# Varying a minibinder against the Gsl0167 protein

The helical site on the bacterial Gsl0167 protein poses a problem of mixed chemistry. Leucine, valine and isoleucine side chains lie beside acidic residues and arginines, so a binder has to cover greasy surface without stranding charges away from water.

Target sequence: MRVVITAAARADLVAIGSFIRLHNLERAIIFVDELLDRCLALADMPRAFPLVPRYEQFNIRRCVYRDYLIFYRVRGSLIEIVHILHGAQDYETLLFPSP

Starting minibinder, 64 residues: MSEFEKREEAVAKAYKELMGLPPDAELSKDEKRGILIFFTFYPKGGSPEDLKRVFEELKKKYAQ

Folding the sequences together gives this model.
Amino acid sequence: MRVVITAAARADLVAIGSFIRLHNLERAIIFVDELLDRCLALADMPRAFPLVPRYEQFNIRRCVYRDYLIFYRVRGSLIEIVHILHGAQDYETLLFPSP
Amino acid sequence: MSEFEKREEAVAKAYKELMGLPPDAELSKDEKRGILIFFTFYPKGGSPEDLKRVFEELKKKYAQ
Repeated sequence: MRVVITAAARADLVAIGSFIRLHNLERAIIFVDELLDRCLALADMPRAFPLVPRYEQFNIRRCVYRDYLIFYRVRGSLIEIVHILHGAQDYETLLFPSP
Repeated sequence: MSEFEKREEAVAKAYKELMGLPPDAELSKDEKRGILIFFTFYPKGGSPEDLKRVFEELKKKYAQ
């Protein structure tokens, strides 16, 4: 299986990097690398993490890493990283627009 | 081509120049990952020193 980081998820990483670098740039570099490791590891266990509760019909799964949530979708042989968001954000509004 | 793809290509070009690689060199998986991480922290572009710093931090991690 292959992992693709979408344009939206790349923008999320830029925002995360801008925020966490204020503390220690060297540690922030390593943390972003750890997030990417977690994303790439999904290829080995694509269905190990649950669908987002109450939104199962959208086929988006949620993997937790520290204070961040990796949202991804399994599509055939492809894993799409849809968003990477802080757990305190209102991610349901961003991911699942109101009808 | 998206704005992120254009910026990633520009960073890849700068990396090849810094490392003395030909402009058409195929970058390894580790080099492409380092460029993505650099772009995360320097989305508007950075200096050659910034690029070197990112790759040096990643190199320290994987040397252990």

The binder faced the site mainly with its second and third helices. Each step mutated the best design so far, called the reference, and was compared with it. All structures and effects on binding described here were computed, not measured.

## Step 1: tryptophan in place of Thr40

Tryptophan in place of Thr40 was predicted to impair binding. In the binder's second helix, threonine had rested against target Leu13 and Val32. The variant could not be placed reliably on the target, so crowding by the large indole was only a possible explanation. Threonine stayed.

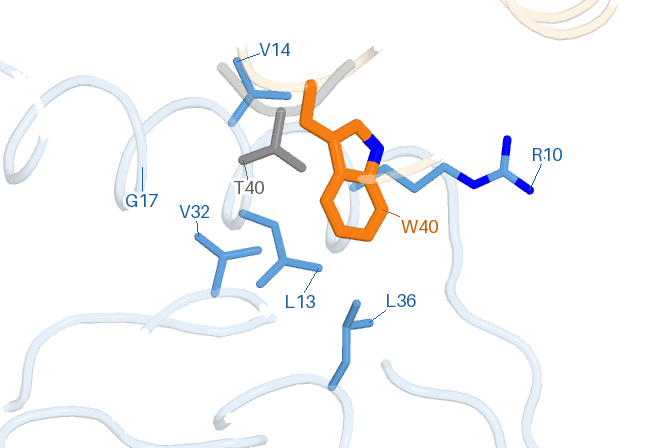
Tryptophan (orange) in place of Thr40 (gray), with target residues including Leu13, Val14 and Val32 in blue. These views use one predicted model apiece and draw its polar contacts as dashes; some don't hold up in repeat predictions, and the text doesn't count them.

## Step 2: leucine in place of Glu57

Our model suggested that leucine in place of Glu57 did not affect recognition of the target. The third-helix glutamate had touched target Ile29 and the like-charged Glu26. Leucine kept both contacts without the repulsion and added target Ile30, but binder Arg53 lost its salt bridge to Glu26. Gain and loss may have cancelled, and the reference stood.

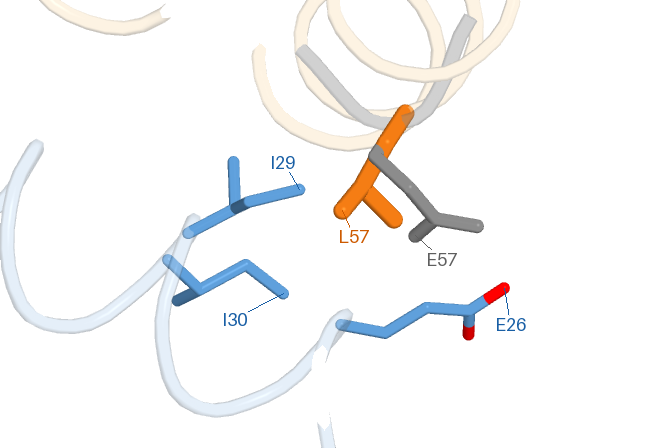
Leucine in place of Glu57, beside target Glu26, Ile29 and Ile30.

## Step 3: isoleucine in place of both Phe41 and Glu57

With isoleucine in place of both Phe41 and Glu57, predicted affinity was higher than the reference's. In the second helix, Ile41 kept the backbone hydrogen bond to target Arg21 and the contacts with Ala28 and Ile29, but gave up the ring's packing against target Gly17, Arg21, Leu25 and Val32. Ile57, like leucine before it, removed a repulsive charge and reached target Ile30.

Elsewhere, binder Ile37 met target Ile29 and binder Thr40 met target Val14, while binder Arg53 and Lys61 lost their salt bridges to target Glu26 and Asp37, respectively. The helices may have settled better on the hydrophobic surface, though neither mutation could be credited alone. Both were carried forward.

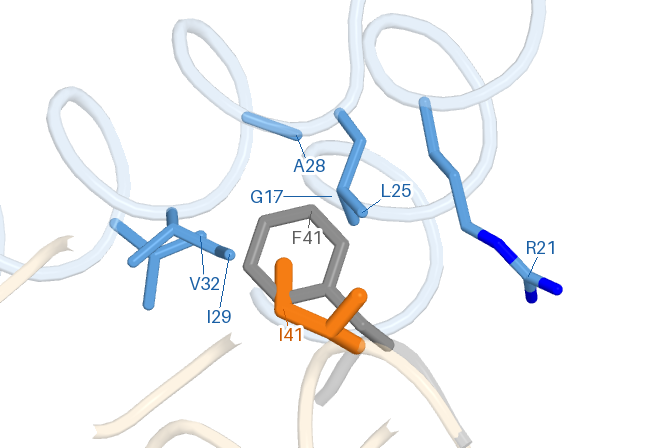
Isoleucine in place of Phe41, near target Arg21, Leu25, Ala28, Ile29 and Val32.

## Step 4: threonine in place of Ile37

The computed affinity conferred by threonine in place of Ile37 exceeded that of the reference. This second-helix isoleucine had lain against target Ile29, Asp33 and Leu36. Threonine traded Leu36 for target Val32 and formed a hydrogen bond to Asp33. Its methyl and hydroxyl groups plausibly suited a spot where hydrocarbon meets a carboxylate.

Binder Arg33 also gained packing against target Asp33 and Leu40 while losing a hydrogen bond to the target backbone, and the Leu36 residues of the two chains parted. Thr37 entered the reference.

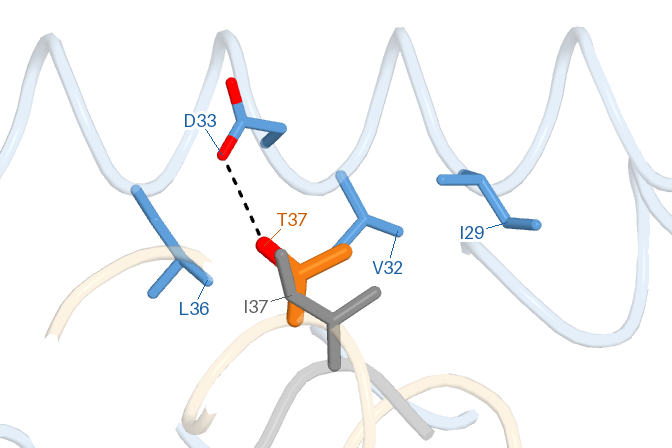
Threonine in place of Ile37, with target Ile29, Val32, Asp33 and Leu36.

## Step 5: alanine in place of Phe4, isoleucine in place of Thr37

Alanine in place of Phe4, together with isoleucine in place of Thr37, weakened modelled binding. In the first helix, Phe4 had leaned on target Arg10, which alanine scarcely reached. Ile37 recovered target Leu36 but could not hydrogen-bond to Asp33. The previous step pointed to losing threonine as one cost, although alanine's share remained unknown. Neither mutation was kept.

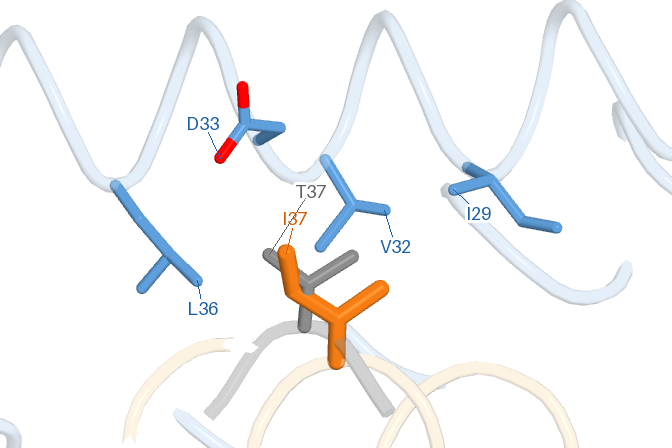
Isoleucine in place of Thr37, with target Ile29, Val32, Asp33 and Leu36.

## Step 6: histidine in place of Lys61

For predicted binding, histidine in place of Lys61 was beneficial. In the reference, this third-helix lysine touched target Ile30 and formed a salt bridge with Glu34. Histidine held the Ile30 contact and hydrogen-bonded to Glu34 instead. A compact ring has less flexibility to lose than a lysine chain, which may have helped. His61 was adopted.

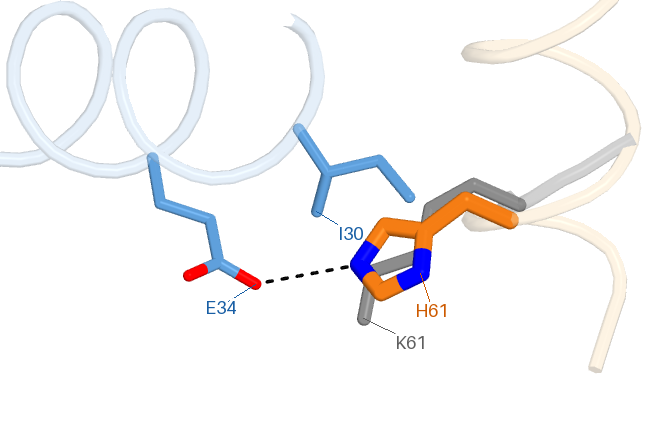
Histidine in place of Lys61, beside target Ile30 and Glu34.

## Step 7: methionine in place of Phe39

Methionine in place of Phe39 came out as a predicted improvement. Neither side chain made lasting contact with the target from this second-helix position, so the contacts did not explain the gain. Met39 was carried forward.

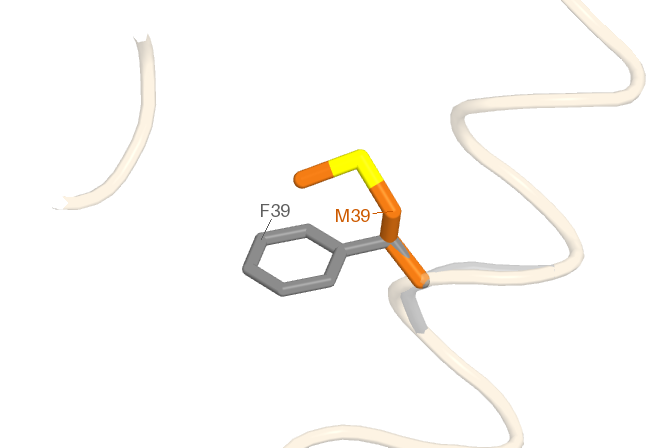
Methionine in place of Phe39, with no target residue near enough to be drawn.

## Step 8: tryptophan in place of Arg53

The model indicated that tryptophan in place of Arg53 made little difference to recognition. The third-helix arginine had only grazed target Leu25, whereas tryptophan lay against target Glu26. Covering a charged residue probably offered little hydrophobic reward. Arginine remained.

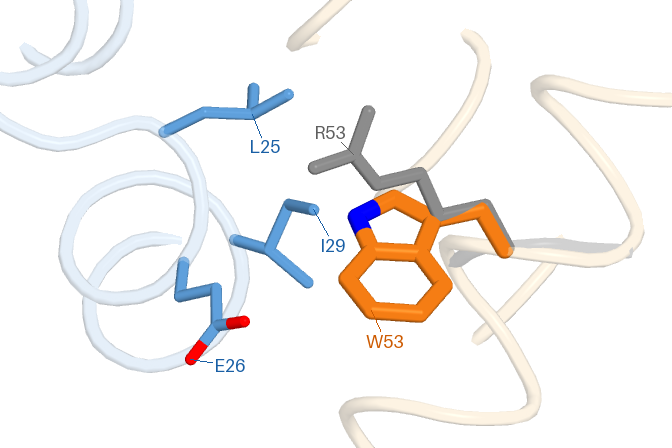
Tryptophan in place of Arg53, near target Leu25, Glu26 and Ile29.

## Step 9: aspartate in place of Ile41

With aspartate in place of Ile41, expected affinity was far lower than the reference's. Isoleucine had covered target Ala28, Ile29 and Val32, and no trustworthy bound arrangement emerged for the variant. A carboxylate there would presumably have shed water without finding a polar partner among those side chains. The mutation was dropped.

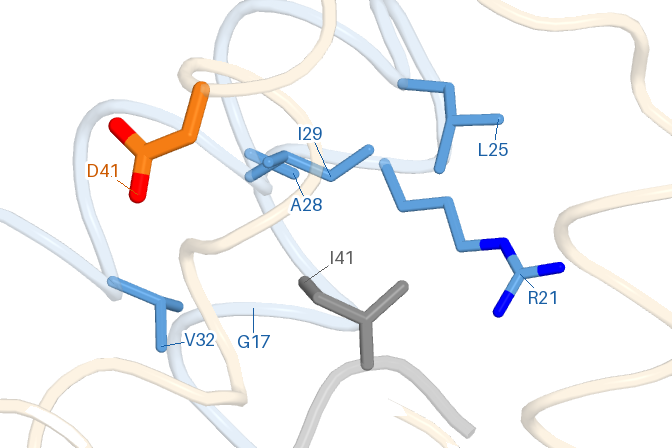
Aspartate in place of Ile41, laid onto the reference's pose near target Arg21, Ala28, Ile29 and Val32.

## Step 10: histidine in place of Tyr62

The modelled affinity conferred by histidine in place of Tyr62 roughly equalled the reference's. At the end of the third helix, histidine lost tyrosine's packing against target Asp33 but preserved the hydrogen bond to it, perhaps the more useful interaction. Tyrosine was retained.

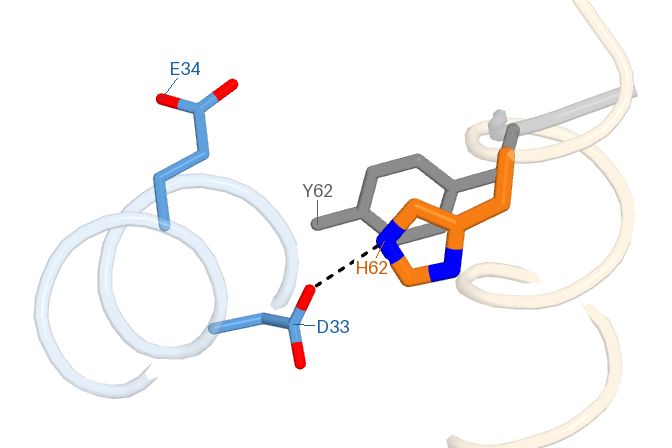
Histidine in place of Tyr62, beside target Asp33 and Glu34.

## Step 11: leucine in place of Thr40, methionine in place of His61

Leucine in place of Thr40, combined with methionine in place of His61, weakened predicted binding. Leu40 added target Arg10 and Leu36 to threonine's contacts with Leu13, Val14 and Val32. Met61 still touched target Ile30 but lacked the hydrogen bond to Glu34, and binder Tyr62 lost its packing against target Asp33. Extra bulk, the missing polar bond or both could have been responsible. The reference was unchanged.

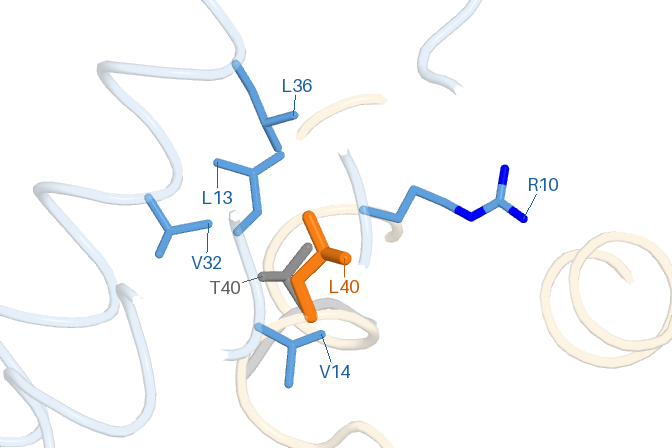
Leucine in place of Thr40, among target Arg10, Leu13, Val14, Val32 and Leu36.

## Step 12: methionine in place of Val54

For computed binding, methionine in place of Val54 was neutral. Either side chain reached from the third helix to target Ile29, and a new contact between binder Leu58 and target Ile30 brought no evident benefit. Valine seemed sufficient, and it stayed.

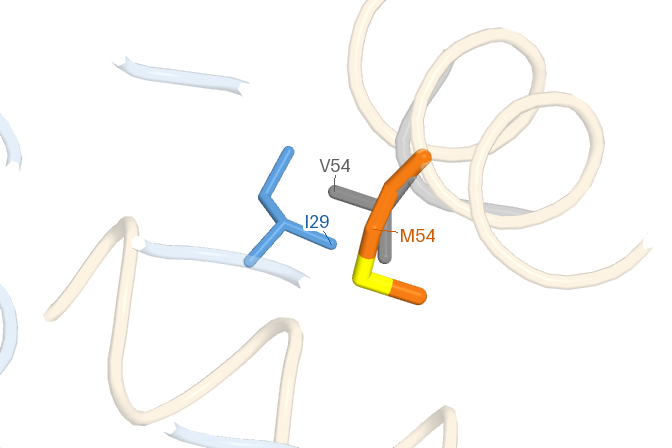
Methionine in place of Val54, next to target Ile29.

## Step 13: methionine in place of Ile41

Methionine in place of Ile41 was a predicted wash. It preserved the backbone hydrogen bond to target Arg21 and the contacts with Ala28, Ile29 and Val32, while adding packing against target Gly17 and Arg21. Set beside the aspartate result, this suggested that nonpolar character mattered more than reach. Isoleucine was kept.

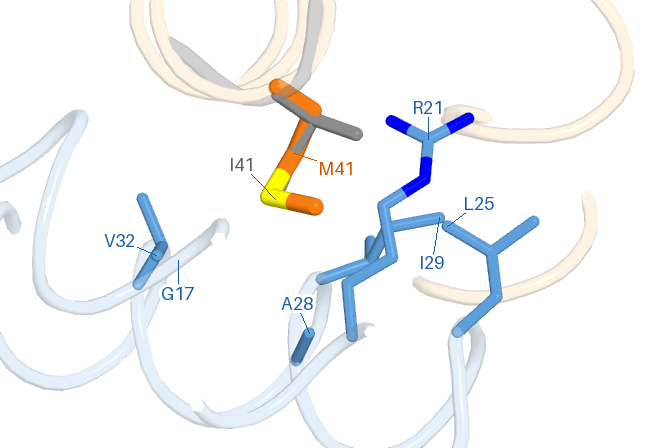
Methionine in place of Ile41, with target Gly17, Arg21, Ala28, Ile29 and Val32.

## Step 14: lysine in place of Arg53

Our model suggested that lysine in place of Arg53 left recognition much as it was. Both residues merely brushed target Leu25. Like the tryptophan result, this implied a tolerant position at the rim of the interface. The reference stood.

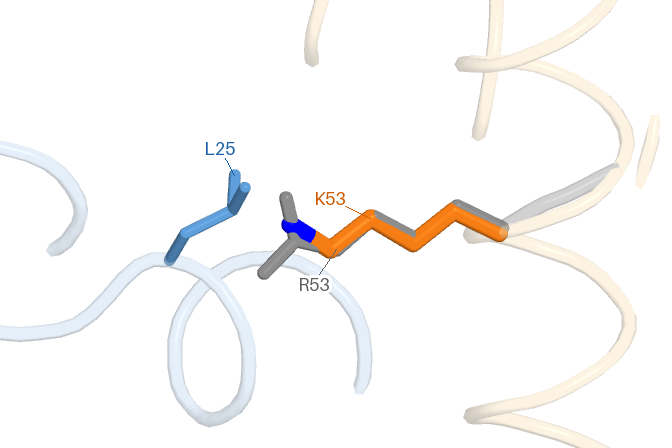
Lysine in place of Arg53, near target Leu25.

## Step 15: arginine in place of Thr40

With arginine in place of Thr40, computed affinity was lower than the reference's. Arginine kept the contacts with target Leu13, Val14 and Val32 and extended to target Arg10. A long cation was probably ill suited to hydrophobic surroundings bordered by another positive charge. Threonine remained.

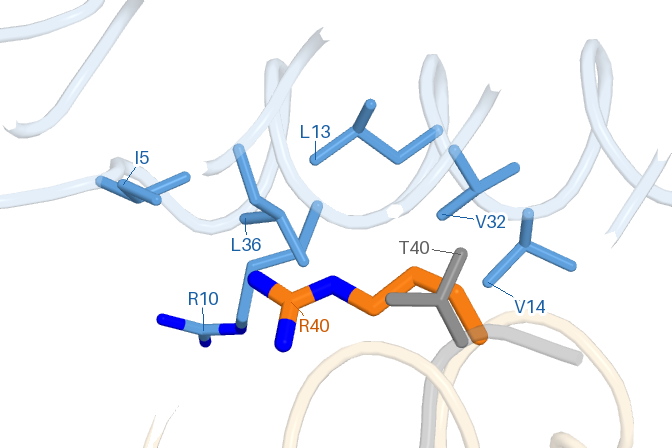
Arginine in place of Thr40, among target Arg10, Leu13, Val14 and Val32.

## Step 16: methionine in place of Tyr42

The predicted affinity conferred by methionine in place of Tyr42 about matched the reference's. From the loop after the second helix, tyrosine had skimmed target Arg21 and Leu25. Methionine settled against Arg21, apparently too peripheral a contact to matter, and was not adopted.

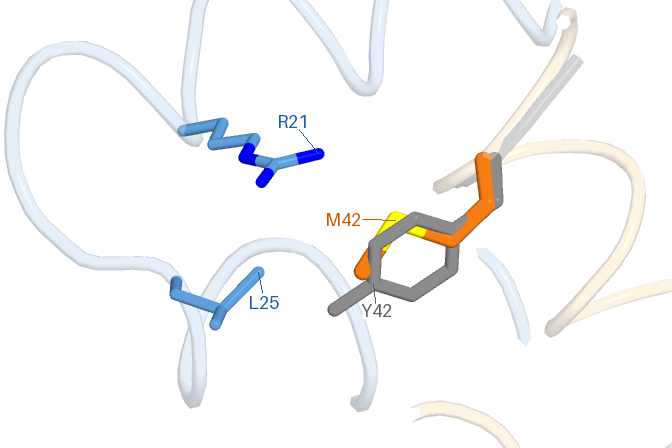
Methionine in place of Tyr42, beside target Arg21 and Leu25.

## Step 17: lysine in place of Arg33

Lysine in place of Arg33 left modelled binding essentially unchanged. From the second helix, both formed salt bridges with target Asp33 and Asp37 and lay along target Leu36 and Leu40. A positive charge on a long aliphatic stem seemed to serve in either form. Arginine was retained.

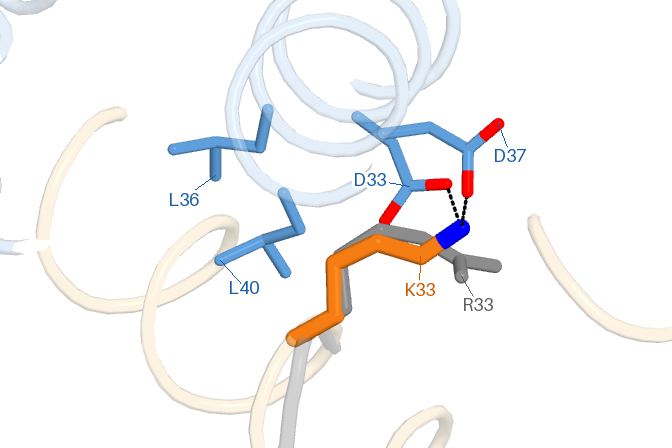
Lysine in place of Arg33, with target Asp33, Leu36, Asp37 and Leu40.

## Step 18: tryptophan in place of Thr40

For predicted binding, tryptophan in place of Thr40 was strongly detrimental in this reference. The indole still touched target Leu13 and Val14, reached target Ile5, Arg10 and Leu36, and hydrogen-bonded to the Arg10 backbone, but lost Val32. Its bulk may have disturbed the seating of the helix despite the wider contact. Threonine stayed.

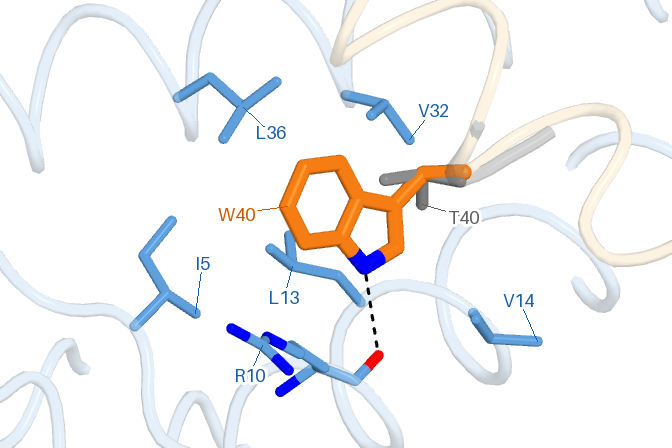
Tryptophan in place of Thr40, among target Ile5, Arg10, Leu13, Val14, Val32 and Leu36.

## The resulting design

The best design was the reference set in step 7, which carried Thr37, Met39, Ile41, Ile57 and His61. Its predicted binding was far better than the start's, and its interface was modelled with confidence.

Final sequence: MSEFEKREEAVAKAYKELMGLPPDAELSKDEKRGILTFMTIYPKGGSPEDLKRVFEILKKHYAQ

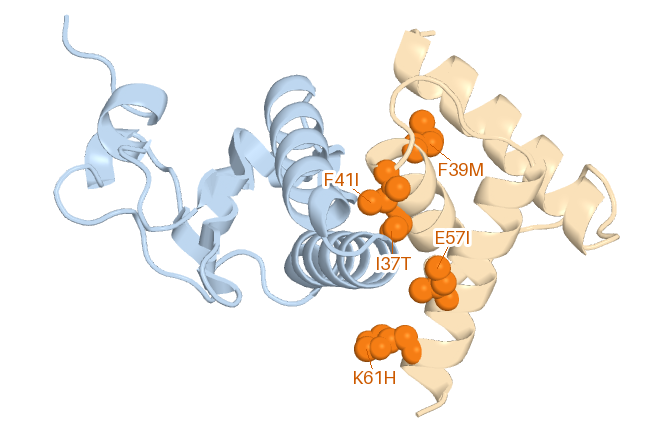
The final complex, with the target pale blue, the binder pale orange and the side chains that differ from the start as orange spheres.

## What this target wants from a binder

The predictions favored nonpolar side chains around target Ile29, supplied by binder Ile41, Val54, Ile57 and Leu58, with methionine tolerated at 41 and 54. They also favored small threonines on the second helix: Thr40 against target Leu13, Val14 and Val32, and Thr37 where that hydrophobic surface meets target Asp33.

Along the acidic edge, the preferred designs offered arginine or lysine at binder position 33 to target Asp33 and Asp37, histidine at 61 to target Glu34, and tyrosine or histidine at 62 to target Asp33. Binder Phe4 and Pro43 covered target Arg10 and Val14, respectively. Binder Met39 was favored for no visible reason, while positions 42 and 53 accepted the replacements tried.

The predictions argued against tryptophan or arginine at binder position 40, a negative charge at 41, and giving up the hydroxyl at 37. Side chains that matched the local space and polarity fared better than those that simply touched more of the target.